# Shaping a minibinder against a Tepidicaulis marinus protein

The target, a conserved Tepidicaulis marinus protein or one domain of it: MGDPMTDQASHDWDRIRILYELKRAGVASFYALDRSHKLPLSTCSKAASIPNTRGERVIAKALGRPPHQIWPSRYDAKGRRLRPQPAENYKQRAEGRHCQIGEAA

The starting binder, 67 residues long: DEEEEKLQELFDELMFILYVGLKPEQTKEVEELIEEAESLAKKLGDKYAEQYIKEVKKLFKKRKKKS

The predicted pose of the binder on its target:
Amino acid sequence: MGDPMTDQASHDWDRIRILYELKRAGVASFYALDRSHKLPLSTCSKAASIPNTRGERVIAKALGRPPHQIWPSRYDAKGRRLRPQPAENYKQRAEGRHCQIGEAA
Amino acid sequence: DEEEEKLQELFDELMFILYVGLKPEQTKEVEELIEEAESLAKKLGDKYAEQYIKEVKKLFKKRKKKS
């Protein structure tokens, strides 16, 4: 019996929720997924926080769920991944935005 | 076993801090977590983990520069 609640209201699972569900499925860590699937380093850890196609697929398969149940904001209503991703999906904590250094204009 | 679990937790925590957004006040915390991870990886003789630490350090340096 898995988690009785799946967020259908376009609320992405946060990192803690994803990791909790991975551990319930027998996966110890995001690191373990990267290592066992021979992925580039930090792929699954990254996908838990920002859009990353490869990591999303691996995590979703490990959880036995379609990716749009985990990250509704990254997919359309039919479960297709958005292209391009909304800029909001790259906002994490904030200040010093990762690509926002200096005055381009 | 216990040490391997701890190392995995350290790596997940480090990547969370570094990808989500390193705050200036977390710099010392990240340095301490990296030192602990290095000690565990060396003790375990885990070459993959040692390589992972090198990537963590590179990311840390880049994030300090952006913050």

The site spans target helices bearing Arg15, Phe30, Tyr31, Arg35 and Lys46, and loops bearing Ser29, Leu41 and Ser42. The binder meets it mainly with its first and third helices. Every structure and binding outcome here is computed, not measured.

Each candidate alters the baseline, the best design so far. Substitutions always refer to the binder.

## 1. Position 63

Arginine 63 to serine changes a third-helix residue with no lasting target contact. Under this substitution, the predicted interface becomes neither stronger nor weaker. Serine also makes no contact, and although binder Asp12 loses its backbone hydrogen bond to target Arg15, the cost is not evident. The baseline stays.

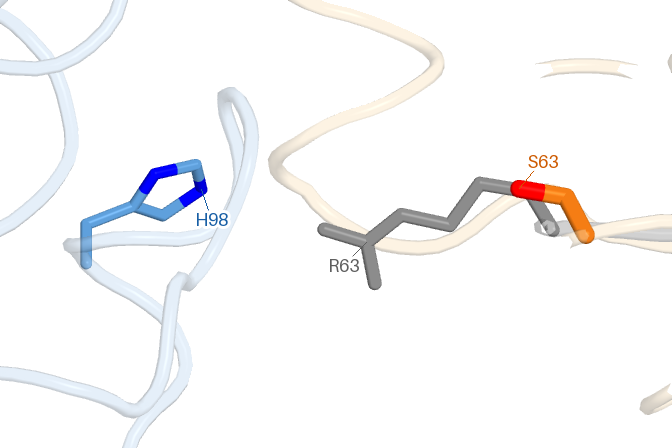
Arginine 63 to serine near target His98, with the old side chain gray, the new one orange and target residues blue. Dashes in these pictures mark polar contacts in a single prediction; the discussion ignores those that don't recur across predictions.

## 2. Position 12

Aspartate 12 to arginine replaces a first-helix residue that touches target Ser29 and Phe30 and hydrogen-bonds to the backbone of Phe30 and Tyr31. Binding is predicted to weaken sharply. No reliable pose emerges, probably because arginine cannot accept hydrogen bonds from backbone NH groups as a carboxylate can.

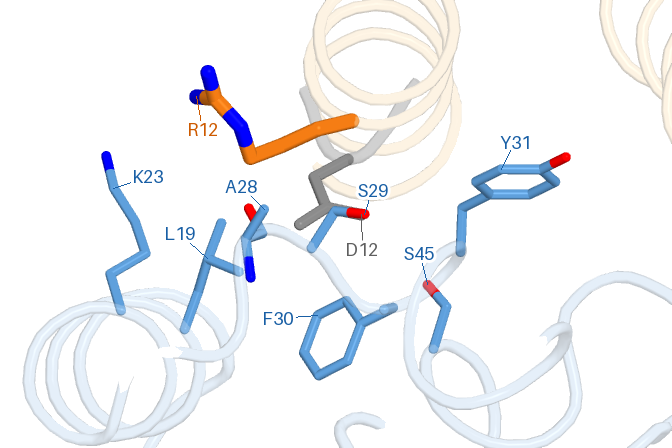
Aspartate 12 to arginine, with target Ser29, Phe30 and Tyr31.

## 3. Positions 19, 46 and 48

This candidate combines tyrosine 19 to phenylalanine, aspartate 46 to glutamate and tyrosine 48 to phenylalanine. The original residues respectively hydrogen-bond to target Ser42, form a salt bridge with Arg35, and lie against Tyr31, Arg35 and Leu41. Owing to the combination, the modelled complex weakens greatly. Its arrangement is uncertain, and the two lost hydroxyls and longer acid cannot be judged separately.

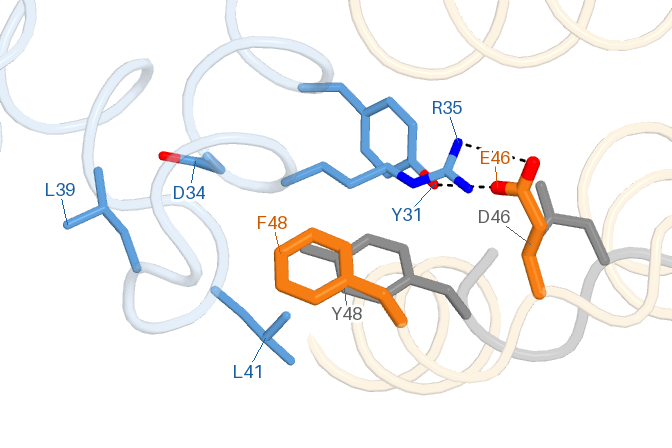
Tyrosine 48 to phenylalanine and aspartate 46 to glutamate, with target Tyr31, Arg35 and Leu41.

## 4. Position 46

Aspartate 46 to asparagine neutralizes the loop residue paired with target Arg35. The variant's predicted grip loosens drastically, leaving no dependable pose. Since the two side chains are similar in shape, the lost charge is the likely cause.

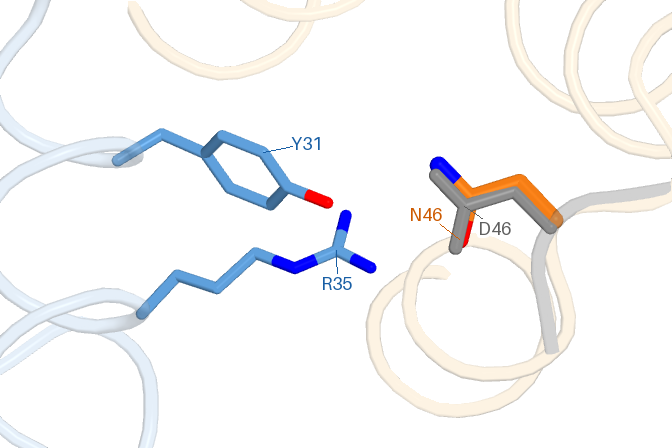
Aspartate 46 to asparagine, overlaid on the baseline pose, with target Tyr31 and Arg35.

## 5. Position 66

Lysine 66 to phenylalanine changes a residue near the binder's end that grazes target Arg97. Against the baseline, the predicted outcome is a wash. The ring finds no steady partner, suggesting that this position lies outside the working interface. The baseline stays.

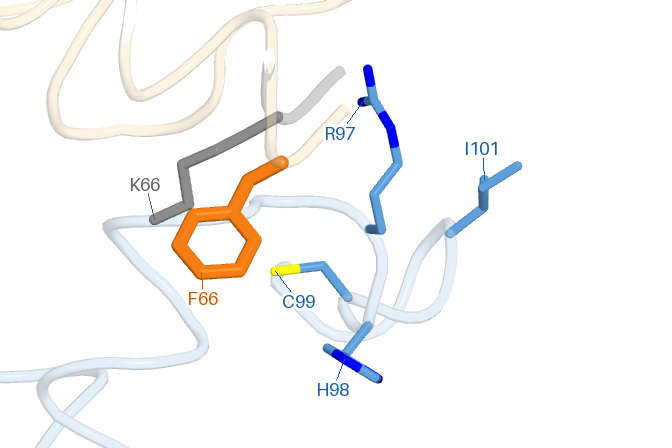
Lysine 66 to phenylalanine, with target Arg97 and His98.

## 6. Positions 20, 48 and 63

Valine 20 to leucine, tyrosine 48 to histidine and arginine 63 to tyrosine come together. Binder Val20 touches target Arg93, binder Tyr48 rests on target Tyr31, Arg35 and Leu41, and binder Arg63 is free. Under these substitutions, the predicted interface becomes much weaker. No convincing pose remains; histidine may fill the tyrosine's place poorly, but its effect is not isolated.

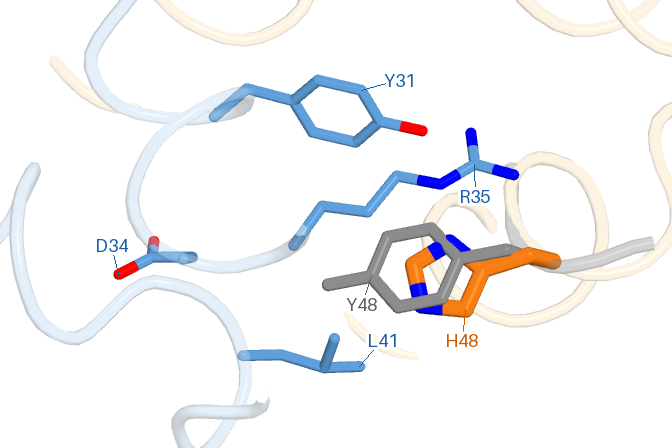
Tyrosine 48 to histidine, overlaid on the baseline pose, with target Tyr31, Arg35 and Leu41.

## 7. Positions 9, 20 and 49

Here the substitutions are glutamate 9 to glutamine, valine 20 to threonine and alanine 49 to phenylalanine. The old residues respectively brush target Lys23, touch Arg93 and brush Tyr31. Binding is predicted to weaken.

The binder docks differently: its Gln9 hydrogen-bonds to target Asn52 and the backbone of Thr53 and Arg54, its Phe49 meets target Arg83, and its Thr20 skims target Tyr90 and Ala94. These contacts apparently fail to repay the loss of the original fit.

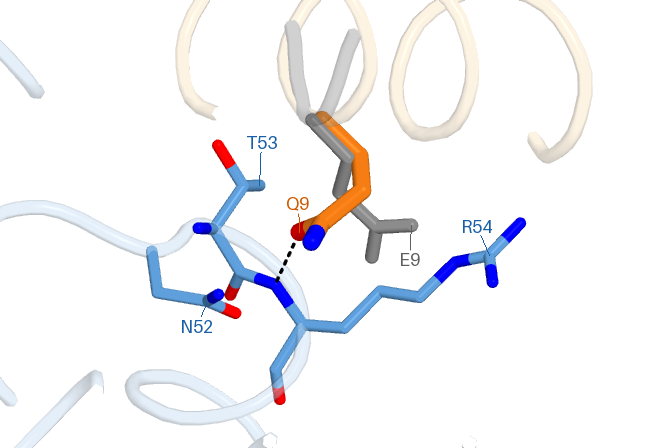
Glutamate 9 to glutamine, with the old binder overlaid on the new pose beside target Asn52, Thr53 and Arg54.

## 8. Position 12

Aspartate 12 to glutamate lengthens the acid bonded to the backbone of target Phe30 and Tyr31. Owing to this substitution, the modelled complex strengthens, and the candidate becomes the baseline.

Glutamate keeps those bonds and also reaches target Leu19. The pose shifts: binder Phe16 gains target Ile16, and binder Tyr19 gains target Ser49 while losing its bond to Ser42. Extra packing around a preserved carboxylate may explain the gain.

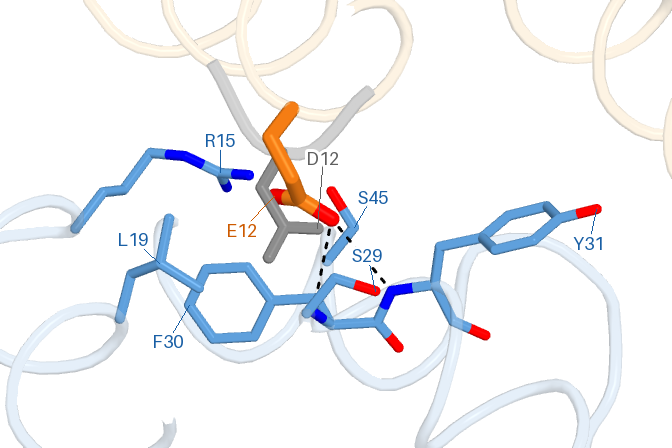
Aspartate 12 to glutamate, with target Leu19, Ser29, Phe30 and Tyr31.

## 9. Position 19

Tyrosine 19 to asparagine removes a first-helix ring now lying against target Arg15, Lys46 and Ser49. The predicted grip loosens considerably. Asparagine makes only a backbone hydrogen bond to target Gln92, and the binder loses its packing on target Leu19 and Ile16. A short, neutral side chain probably offers the basic neighbours too little.

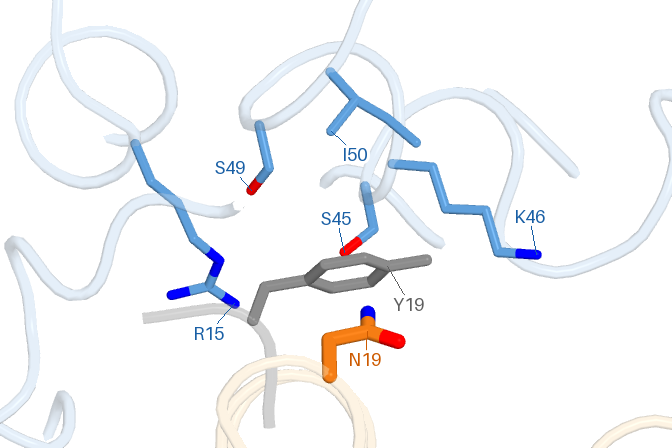
Tyrosine 19 to asparagine, with target Arg15, Lys46 and Ser49.

## 10. Position 48

Tyrosine 48 to phenylalanine, now alone, removes the hydroxyl from the third-helix ring against target Tyr31, Arg35 and Leu41. The predicted outcome is a large loss relative to the baseline. Phenylalanine touches the same residues, so the contacts do not explain why the hydroxyl seems to matter.

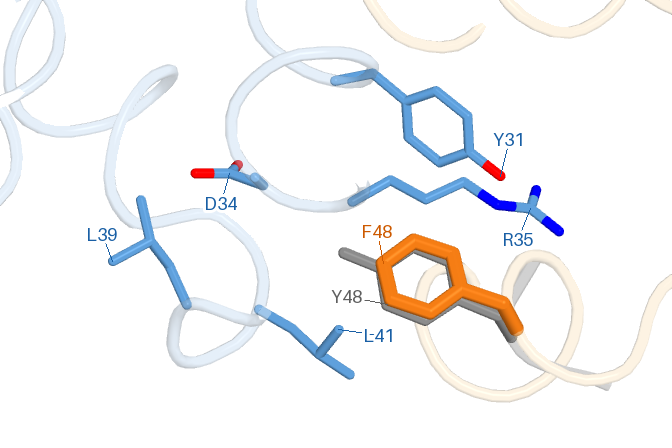
Tyrosine 48 to phenylalanine, with target Tyr31, Arg35 and Leu41.

## 11. Position 16

Phenylalanine 16 to tyrosine adds a hydroxyl to the first-helix ring touching target Ile16. Under this substitution, the modelled interface is about as strong as before. The contact persists and the hydroxyl apparently adds nothing, so the baseline stays.

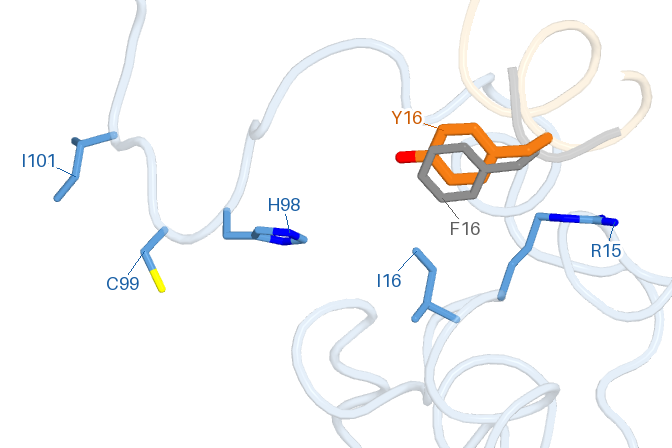
Phenylalanine 16 to tyrosine, with target Arg15 and Ile16.

## 12. Position 13

Glutamate 13 to serine shortens a first-helix residue without a steady target partner. Binding is predicted to remain about the same. Serine has no partner either, so the charge seems dispensable. The substitution is not kept.

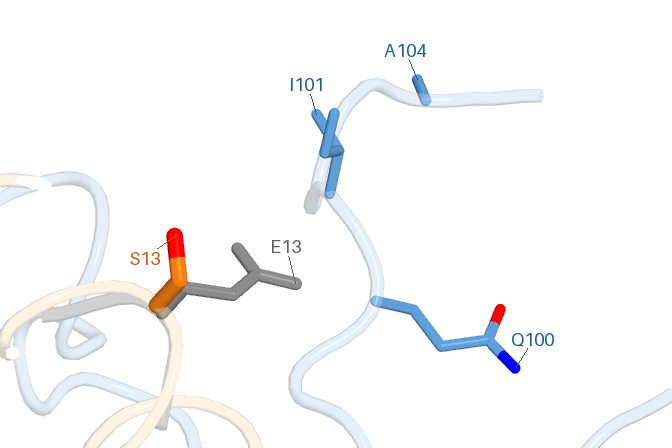
Glutamate 13 to serine, with target Gln100 and Ile101.

## 13. Position 29

Glutamate 29 to histidine alters a second-helix residue that does not engage the target. With it, the modelled complex holds much as before. Histidine likewise stays clear, probably explaining the indifference, and the baseline stands.

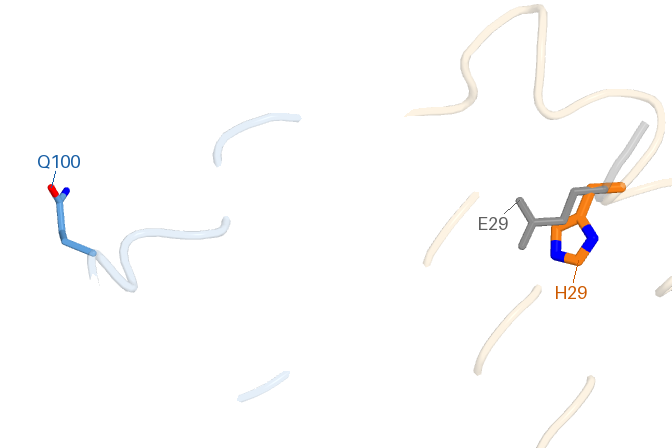
Glutamate 29 to histidine, with target Gln100.

## 14. Positions 13, 52 and 63

This candidate joins glutamate 13 to lysine, tyrosine 52 to histidine and arginine 63 to glutamate. Binder Glu13 is free, binder Tyr52 covers target Tyr31, Leu41 and Ser42, and binder Arg63 now touches target Gln92. The predicted grip loosens severely, with no trustworthy pose. The smaller, more polar ring is a suspect, but either charge reversal could contribute.

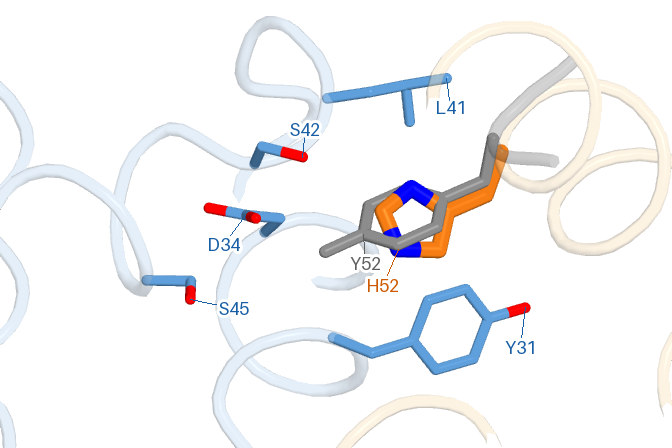
Tyrosine 52 to histidine, with target Tyr31, Leu41 and Ser42.

## 15. Position 15

Methionine 15 to arginine changes a first-helix residue in light contact with target Arg15, Ser42 and Ser45. Compared with the baseline, the predicted outcome is a heavy loss. The binder finds no settled placement, plausibly because a long cation is unwelcome beside the target's own arginine.

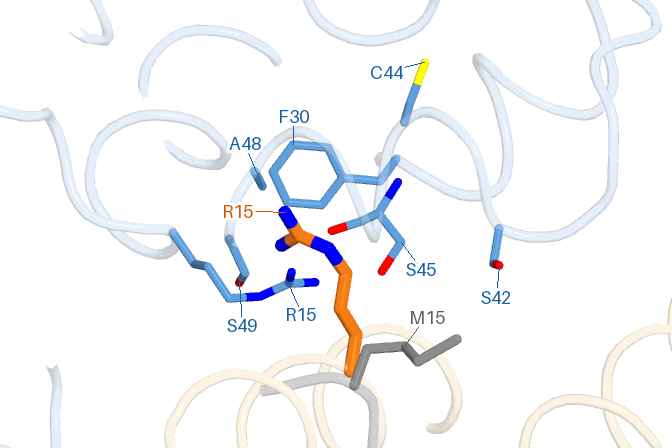
Methionine 15 to arginine, overlaid on the baseline pose, with target Arg15, Ser42 and Ser45.

## 16. Position 12

Glutamate 12 to lysine reverses the charge facing the backbone of target Phe30 and Tyr31. Under this substitution, the predicted interface becomes far weaker, and no clear pose survives. Like arginine, lysine presumably cannot replace the acid as a hydrogen-bond acceptor.

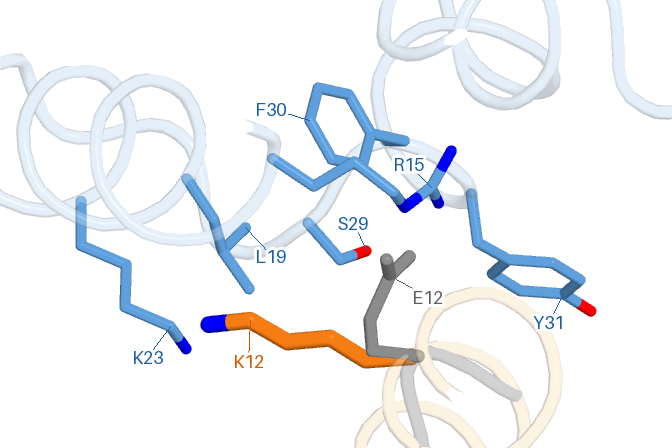
Glutamate 12 to lysine, overlaid on the baseline pose, with target Ser29, Phe30 and Tyr31.

## 17. Positions 15, 16 and 52

Methionine 15 to alanine, phenylalanine 16 to tyrosine and tyrosine 52 to leucine are combined. The first old residue grazes target Arg15, Ser42 and Ser45, the second touches Ile16, and the third covers Tyr31, Leu41 and Ser42. Binding is predicted to weaken greatly.

In a shifted pose, binder Ala15 and Leu52 touch only target Leu41, binder Tyr16 loses contact, and binder Glu12 loses its bond to target Phe30. Since Tyr16 alone is tolerated, the two smaller side chains are likelier culprits.

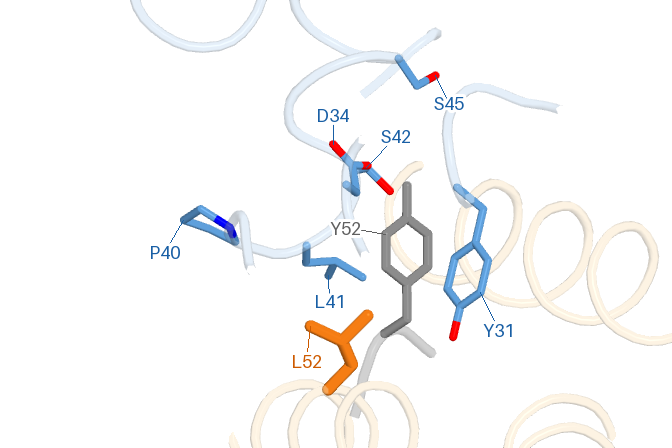
Tyrosine 52 to leucine, with target Tyr31, Leu41 and Ser42.

## 18. Positions 12, 15 and 19

Glutamate 12 to aspartate accompanies methionine 15 to valine and tyrosine 19 to aspartate. The old residues respectively bond to the backbone of target Phe30 and Tyr31, graze Arg15, Ser42 and Ser45, and rest on Arg15, Lys46 and Ser49. Owing to these substitutions, the modelled complex strengthens, giving a new baseline.

The pose shifts, with binder Asp12 keeping the backbone bonds. Binder Val15 nestles against target Leu41 and Ser42, binder Asp19 hydrogen-bonds to target Ser42 and touches Lys46, and binder Leu59 reaches target Leu41. Compact packing and an acid near a lysine may both help, though neither is tested alone.

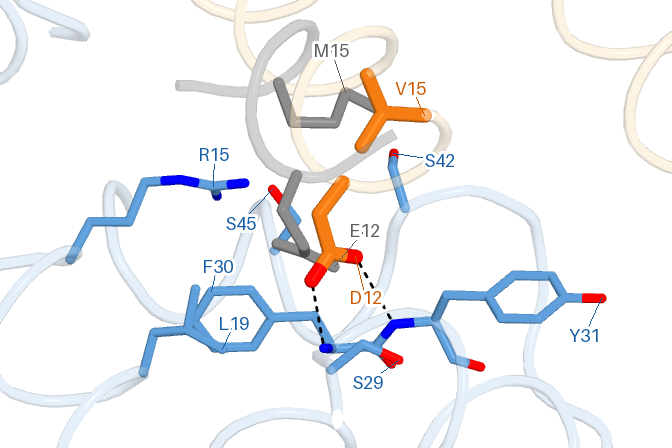
Glutamate 12 to aspartate and methionine 15 to valine, with target Phe30, Tyr31 and Ser42.

## 19. Positions 12, 16 and 59

Aspartate 12 to tyrosine comes with phenylalanine 16 to tyrosine and leucine 59 to methionine. The old residues respectively bond to the backbone of target Phe30 and Tyr31, touch Arg15 and Arg97, and meet Leu41. The predicted grip loosens dramatically, without a credible pose. Losing the carboxylate is the likeliest reason, though the other substitutions may contribute.

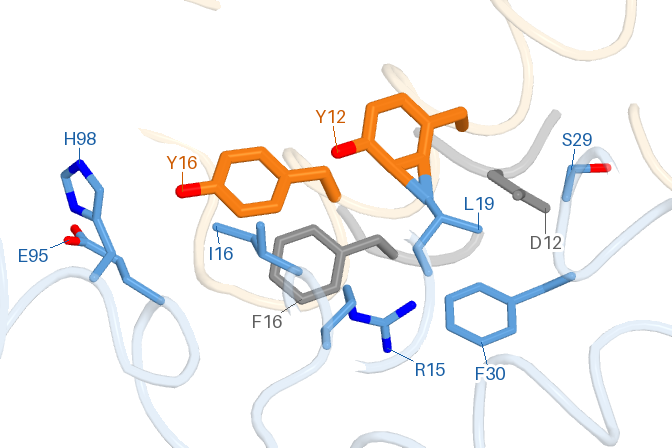
Aspartate 12 to tyrosine and phenylalanine 16 to tyrosine, with target Arg15, Ser29 and Phe30.

## What the target wants

The best design is candidate 18: DEEEEKLQELFDELVFILDVGLKPEQTKEVEELIEEAESLAKKLGDKYAEQYIKEVKKLFKKRKKKS

It differs from the start only by methionine 15 to valine and tyrosine 19 to aspartate, yet is predicted to bind far better, with a confidently modelled interface.

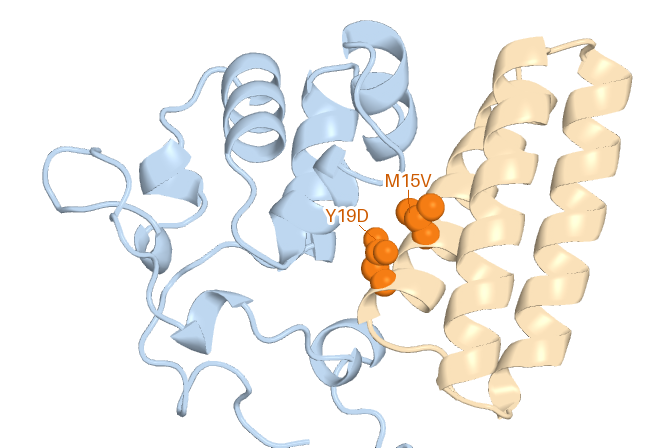
The final complex, with the target pale blue, the binder pale orange and side chains that differ from the start as orange spheres.

The predictions favor an acid at binder position 12 for the backbone of target Phe30 and Tyr31, and aspartate at binder position 46 for target Arg35. They favor tyrosine at binder position 48 and, less conclusively, 52, both against target Tyr31, which binder Gln8 and Phe11 also touch. Near target Leu41, Ser42 and Lys46, they favor the binder's compact Val15 together with its Asp19.

Binder position 16 accepts phenylalanine or tyrosine, and positions 13, 29, 63 and 66 each tolerate the single substitution tried alone. The predictions argue against positive charge at binder positions 12 or 15, asparagine at 19 or 46, and removing the hydroxyl at 48.